# Substitutions in a minibinder against PrpF

The target was the putative AcnD-accessory protein PrpF from Pseudomonadota.

Target sequence: MPQIKIPAVYYRGGTSKGIFFKRTDLPAAAQQEGEARDKILLRVLGSPDPYGKQIDGLGNASSSTSKAVISDKSERADHDVDYLFGQVSIDKPFVDWSGNCGNLTAAVGTFAIEQGLVDKSKIPSDGICTVKIWQKNIGKTIIAHVPMQNGAVLETGDFELDGVIFRQPKYKSNF

Starting minibinder sequence: LIKIPFIVPPNLEDPDDITYYIFLRDTDAQGNTTDRTVIADSPAEFARVSQAYFDKEAARRAQ

The two are predicted to dock like this:
Amino acid sequence: MPQIKIPAVYYRGGTSKGIFFKRTDLPAAAQQEGEARDKILLRVLGSPDPYGKQIDGLGNASSSTSKAVISDKSERADHDVDYLFGQVSIDKPFVDWSGNCGNLTAAVGTFAIEQGLVDKSKIPSDGICTVKIWQKNIGKTIIAHVPMQNGAVLETGDFELDGVIFRQPKYKSNF
Amino acid sequence: LIKIPFIVPPNLEDPDDITYYIFLRDTDAQGNTTDRTVIADSPAEFARVSQAYFDKEAARRAQ
């Protein structure tokens, strides 16, 4: 049987944990919206689990730890990357694509740089790398200001976001 | 913000045969880093390894 190995990154930011994928690293059937994409995320996080424990996967039995992110080079000429957030239900076979996670948004710029999603000409060896992010769930622009040192992301330095995501109550369900 | 790169295993349908390849970067008191790969053969072992790393790295950064 051919192996389907998927590179991923498990991030913890604040109280949130999420699993990040490059879209092009997913199996071809899972690279677009549909059942195949949701099924992979459900299996990875250990959902559905009627006992709410997620012991068969990587979720930690709470909404703050049952999260997935898919990112890719942006299809938009005026953005660097696309960012798609999935809230993976713990006990139901369902992924909620209608919202965003502010805590994990902070990791998207770092992920994009480290995964080669940002044009190398835009990445300084030292200073601030500006990453323009299209948040696909809610149709908003986020500007990440990622500190760099010696060609690497400075994970303990100052980190700044512009265009922080706000809830839009009457249209949230269509994200 | 603490990260753990890893490989999702090919046989996700059998949780008793899942093998994760986990890539960790340890930082010592002088700021020197070393890389190691940990093999976890279950979600429970992945959870143990990842939680220990998150806690250690958070404590190191907090002093």

All structures and binding effects described here were computed, not measured.

(1) Predicted affinity following I4A/R61K was far lower than that of the starting design, which remained the parent sequence. Binder I4, in the first strand, had formed a backbone hydrogen bond with target Y10, and binder R61, in the helix, a salt bridge with target E155. The variant could not be placed reliably on the target, so contacts did not explain the loss.

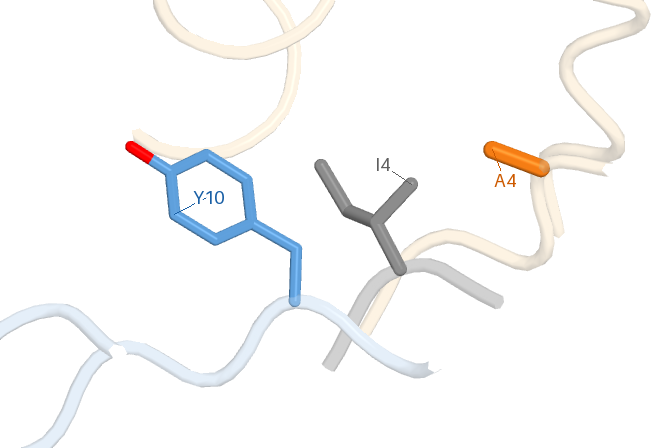
I4A near target Y10, overlaid on the parent's pose, with the old side chain gray, the new one orange and the target blue. Only one of the repeated predictions is pictured each time, with dashes for its possible hydrogen bonds; the description keeps to bonds found in a majority of the models.

(2) After F6E/F54A, the binder was expected to bind far more loosely. Binder F6 had rested against target A8, V9, Y10, I19 and L58, and binder F54 against target Y10, R12 and K17. No dependable complex emerged, plausibly because both rings were removed and a charge faced a nonpolar surface.

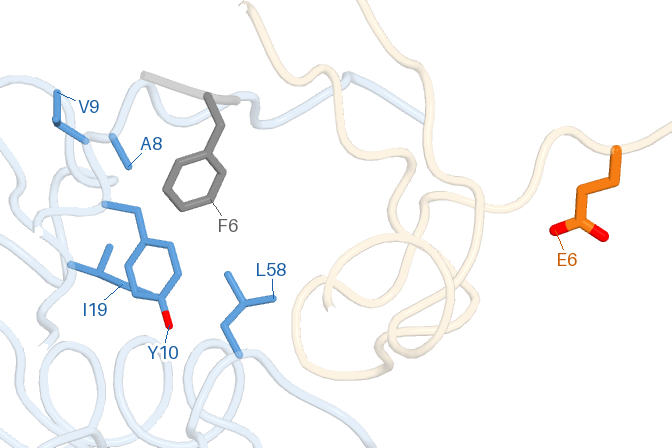
F6E overlaid on the parent's pose, with target A8, V9, Y10, I19 and L58.

(3) P15H/P43G gave a far looser predicted binder than the parent sequence. Binder P15, in a loop, had made no persistent contact, whereas P43, in the binder helix, had touched target D56 and G57. The variant's binding mode was uncertain, but losing both prolines may have made it too flexible.

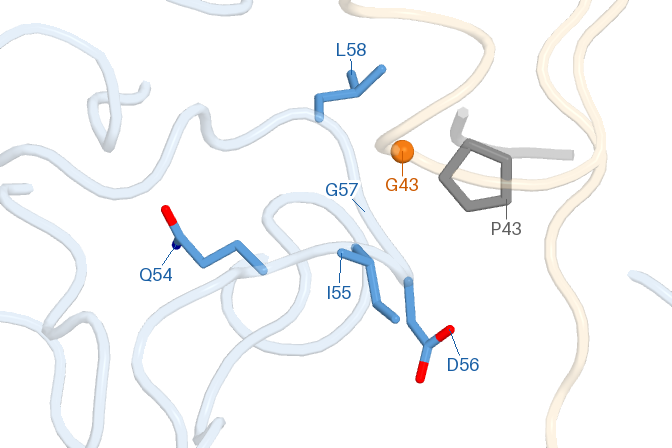
P43G beside target Q54, I55, D56, G57 and L58.

(4) The K3P/I4V/P43H variant was modelled to engage the target far less strongly, and its position could not be established. Binder K3 had formed salt bridges with target E114 and E155. Proline lacks both that charge and a backbone NH and may have distorted the strand, although I4V and P43H also altered interface positions.

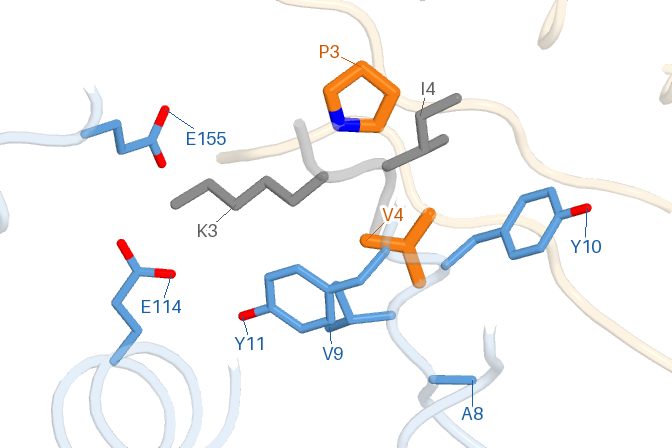
K3P and I4V overlaid on the parent's pose, near target Y10, Y11, E114 and E155.

(5) I2Y/V8I, within the first strand, favored predicted binding, and this variant became the parent sequence. Both positions kept their backbone hydrogen bonds. Binder Y2 now lay against target R12, which lost its salt bridge to binder D55, while binder I8 added target A8 and V44 to its contacts. Extra packing may explain the gain, but neither substitution was tested alone.

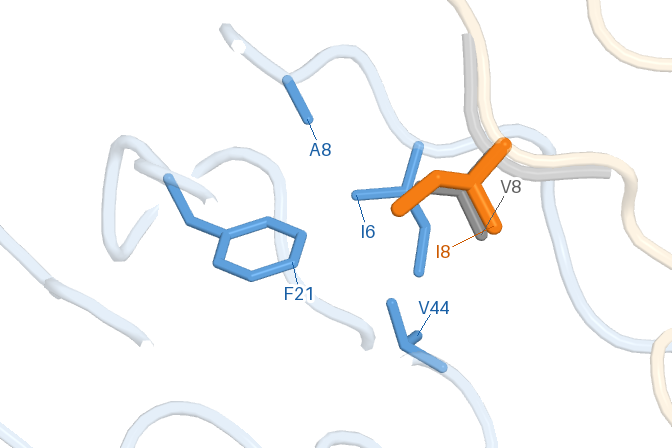
V8I among target I6, A8, F21 and V44.

(6) Computed affinity following Y2I/P9E/P10F was higher, and all three substitutions were carried forward. Binder position 2 returned to isoleucine, giving up its packing against target R12, and binder E9 met target Q3 and K5. Binder F10 gained a backbone hydrogen bond to target I4 and reached target I6, I40 and R43. Replacing the prolines probably extended the strand pairing while the ring covered more nonpolar surface.

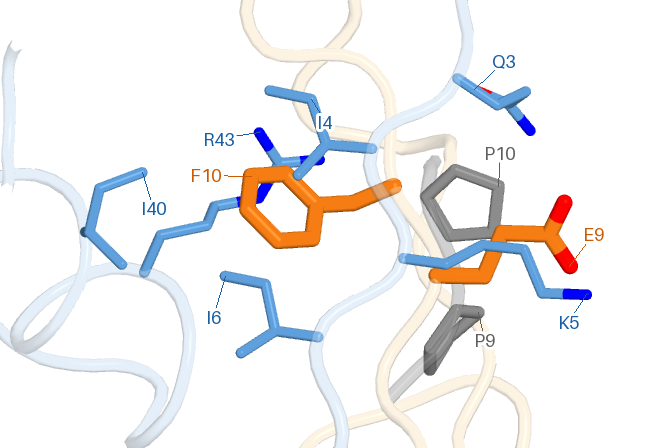
P10F and P9E with target Q3, I4, K5, I6, I40 and R43.

(7) After L1A/I8V/F10Y, the binder was predicted to bind about as before, and the parent sequence was retained. Binder A1 touched target F175 instead of Y11, A107 and T110. Binder V8 kept the isoleucine's contacts, while binder Y10 lost target I6 and I40. The contacts did not explain why these losses were tolerated.

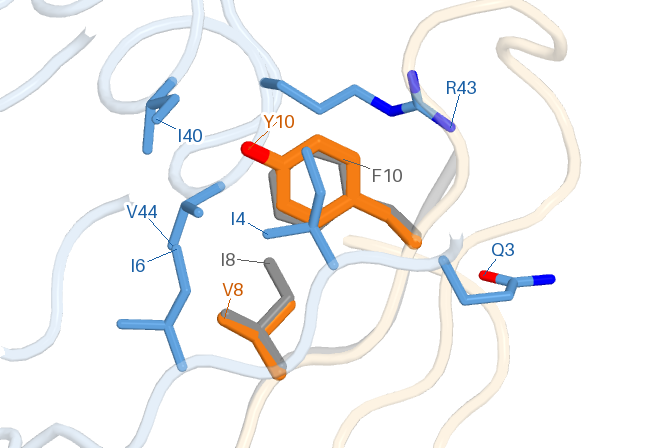
F10Y and I8V near target I4, I6, I40, R43 and V44.

(8) I2K/F10W produced a looser predicted binder. Binder K2 placed a positive charge near target R12. Binder W10 added contact with target V44, but binder I8 lost target I6 and binder L12 lost target I40. Charge repulsion, displacement by the larger ring, or both could have been responsible.

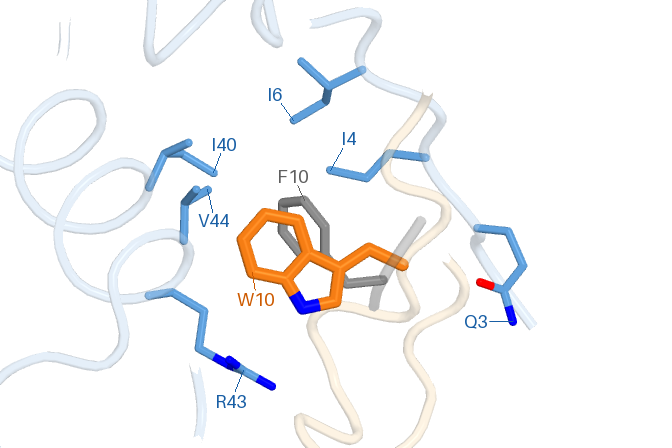
F10W near target I4, I6, I40, R43 and V44.

(9) The L1A/Y20I variant was predicted to engage the target more strongly and became the parent sequence. Binder A1 retained only target Y11. In the binder's second strand, position 20 exchanged a hydrogen bond to the target V44 backbone for nonpolar contact with target L58. Binder I8 also reached target L58, and binder F10 reached target V44. This suggested a better-packed hydrophobic cluster, although Y20I was not isolated.

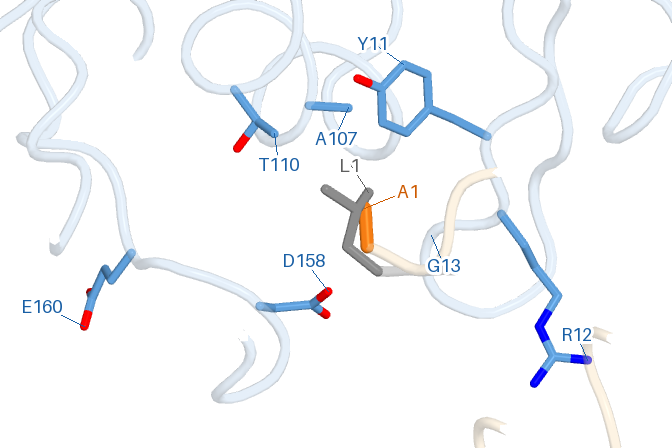
L1A near target Y11, R12, A107 and T110.

(10) Predicted affinity following I4L/L12A/E57R was far lower. Binder loop residue L12 had contacted target M1, K39, I40 and R43, whereas alanine only grazed target I4. Binder N11 and D17 also lost hydrogen bonds to target R43. Binder L4 kept its backbone pairing and binder R57 gained a salt bridge to target E155, so a poorly anchored loop seemed the likeliest cause.

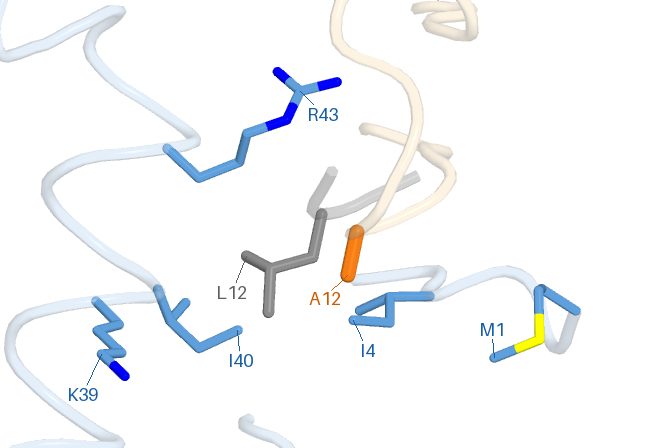
L12A with target M1, I4, K39, I40 and R43.

(11) After I4R/I8V/I20M, the binder was expected to bind more loosely. Binder R4 added packing against target Y10, and binder M20 still touched target L58. Binder V8 kept its backbone hydrogen bond but no longer packed against target I6, V44 or L58. Thinner packing may have contributed, as could the new charge or the more flexible methionine.

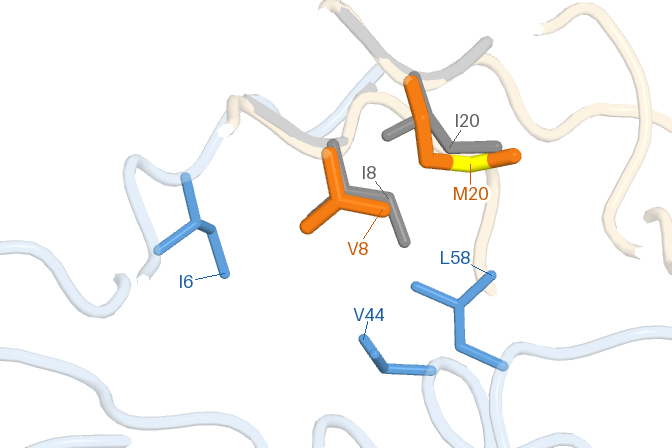
I8V and I20M with target I6, V44 and L58.

(12) I8L/F54W yielded a looser predicted binder than the parent sequence. The side chain of binder L8 met target V44 but lost I6 and L58. Binder W54 kept the phenylalanine's packing partners but lost its hydrogen bond to target R12, and the salt bridge from binder D55 to that arginine disappeared. Either change in shape could have impaired the fit.

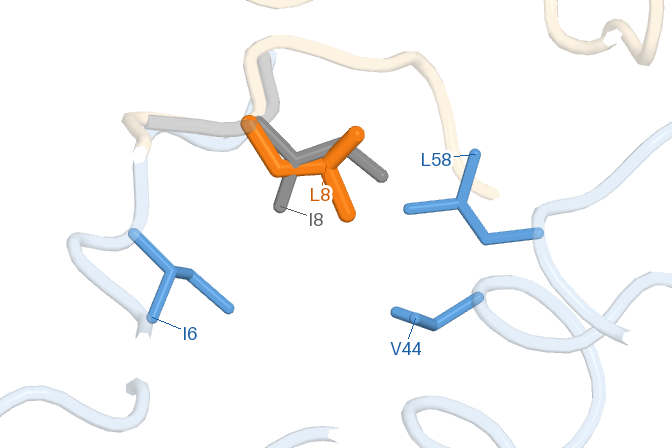
I8L with target I6, V44 and L58.

(13) The I8Y/S50L variant was computed to engage the target less strongly. Binder Y8 lay against target R43 and V44 rather than I6 and L58, and binder F10 lost target I6 and V44. Binder L50 touched target Y10, as serine had. The tyrosine may have crowded the nearby F10 ring, though S50L could also have contributed.

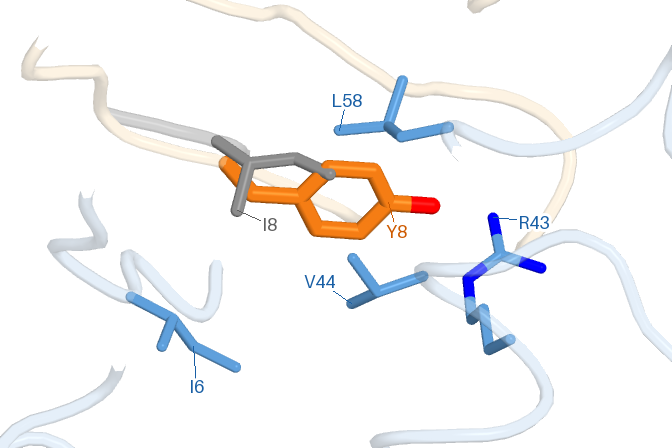
I8Y with target I6, R43, V44 and L58.

(14) F10D/D17Q/P43E strongly disfavored predicted binding. Binder D10 formed a salt bridge with target R43 but lost target I6, I40 and V44, and binder Q17 lacked the hydrogen bond to target Q3. Binder E43 left target I55, D56 and G57, perhaps repelled by the aspartate. The new ion pair apparently could not offset these losses.

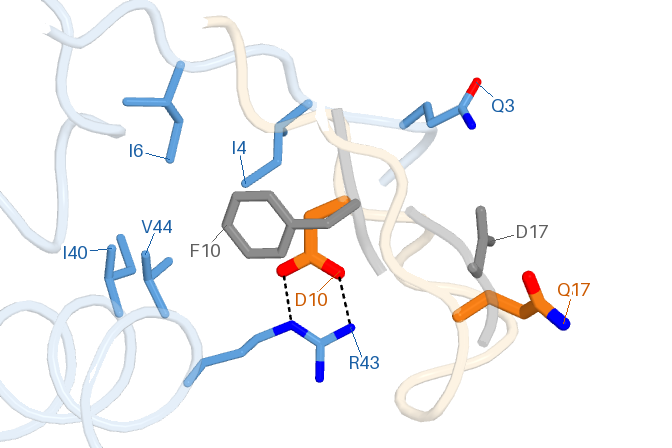
F10D and D17Q near target Q3, I6, I40, R43 and V44.

(15) After L12I/A58S, the binder was expected to bind much as before, and the parent sequence was kept. Binder I12 held target K39 and R43 but lost M1 and I40. Target R12 gained a hydrogen bond from binder S58 and lost its salt bridge with binder D55. Isoleucine seemed large enough to anchor the loop.

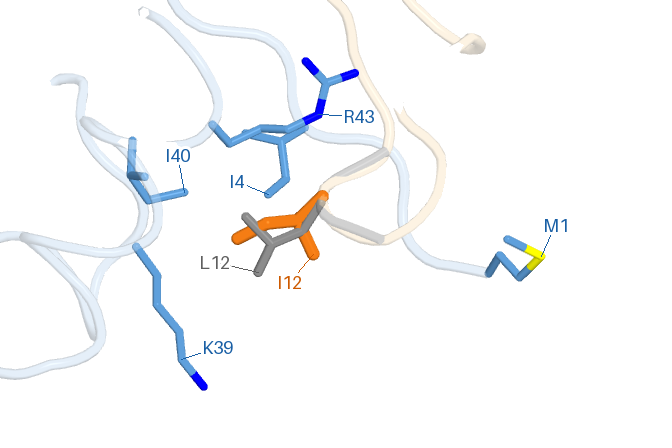
L12I with target M1, I4, K39, I40 and R43.

(16) I8V/Y21H gave a binder predicted to be about as tight as the parent sequence and was not adopted. Binder position 21 had no lasting target contact with either side chain. Binder V8 again lost its packing, while binder F10 gained a hydrogen bond to target Q3. This tolerance suggested that I8V alone did not account for the loss in variant 11.

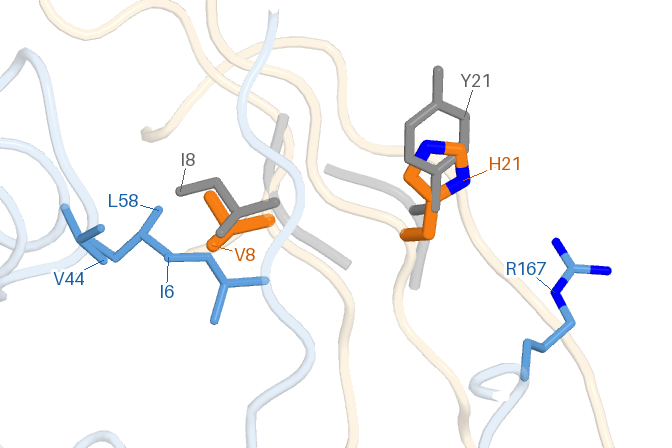
I8V and Y21H with target I6, V44, L58 and R167.

The best design was variant 9, which carried L1A/V8I/P9E/P10F/Y20I relative to the start. It was predicted to bind far better than the starting design, and its interface was modelled with confidence.

Final sequence: AIKIPFIIEFNLEDPDDITIYIFLRDTDAQGNTTDRTVIADSPAEFARVSQAYFDKEAARRAQ

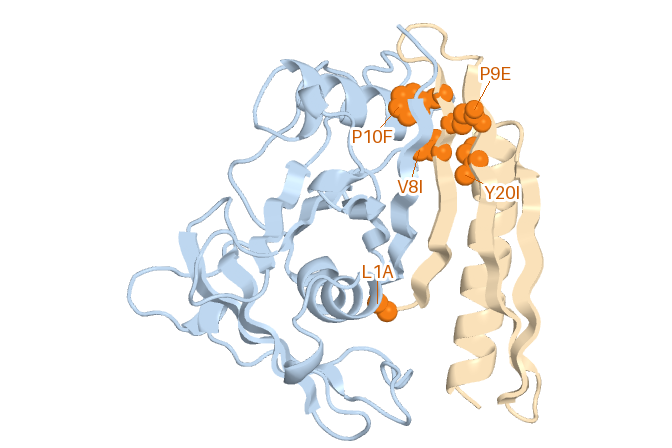
The final complex, with the target pale blue, the binder pale orange and side chains that differ from the start as orange spheres.

Because substitutions were tested in groups, preferences at single positions remained inferences. The predictions favored a binder strand whose positions 2, 4, 6, 8 and 10 paired with the backbone of target R12, Y10, A8, I6 and I4, respectively. They favored covering the nonpolar surface beside it with phenylalanine at binder positions 6 and 10, isoleucine or valine at 8, leucine or isoleucine at 12, and isoleucine at 20. The best design also retained binder I4, binder K3 opposite target E114, binder P43 against target I55 to G57, and binder F54 against target Y10, R12 and K17.

Predicted binding was weaker in designs with proline at binder position 3 or at 9 and 10, acidic residues at 6 or 10, a positive charge beside target R12, leucine or tyrosine at 8, tryptophan at 10 or 54, alanine at 12 or 54, or any tested replacement of binder I4 or P43.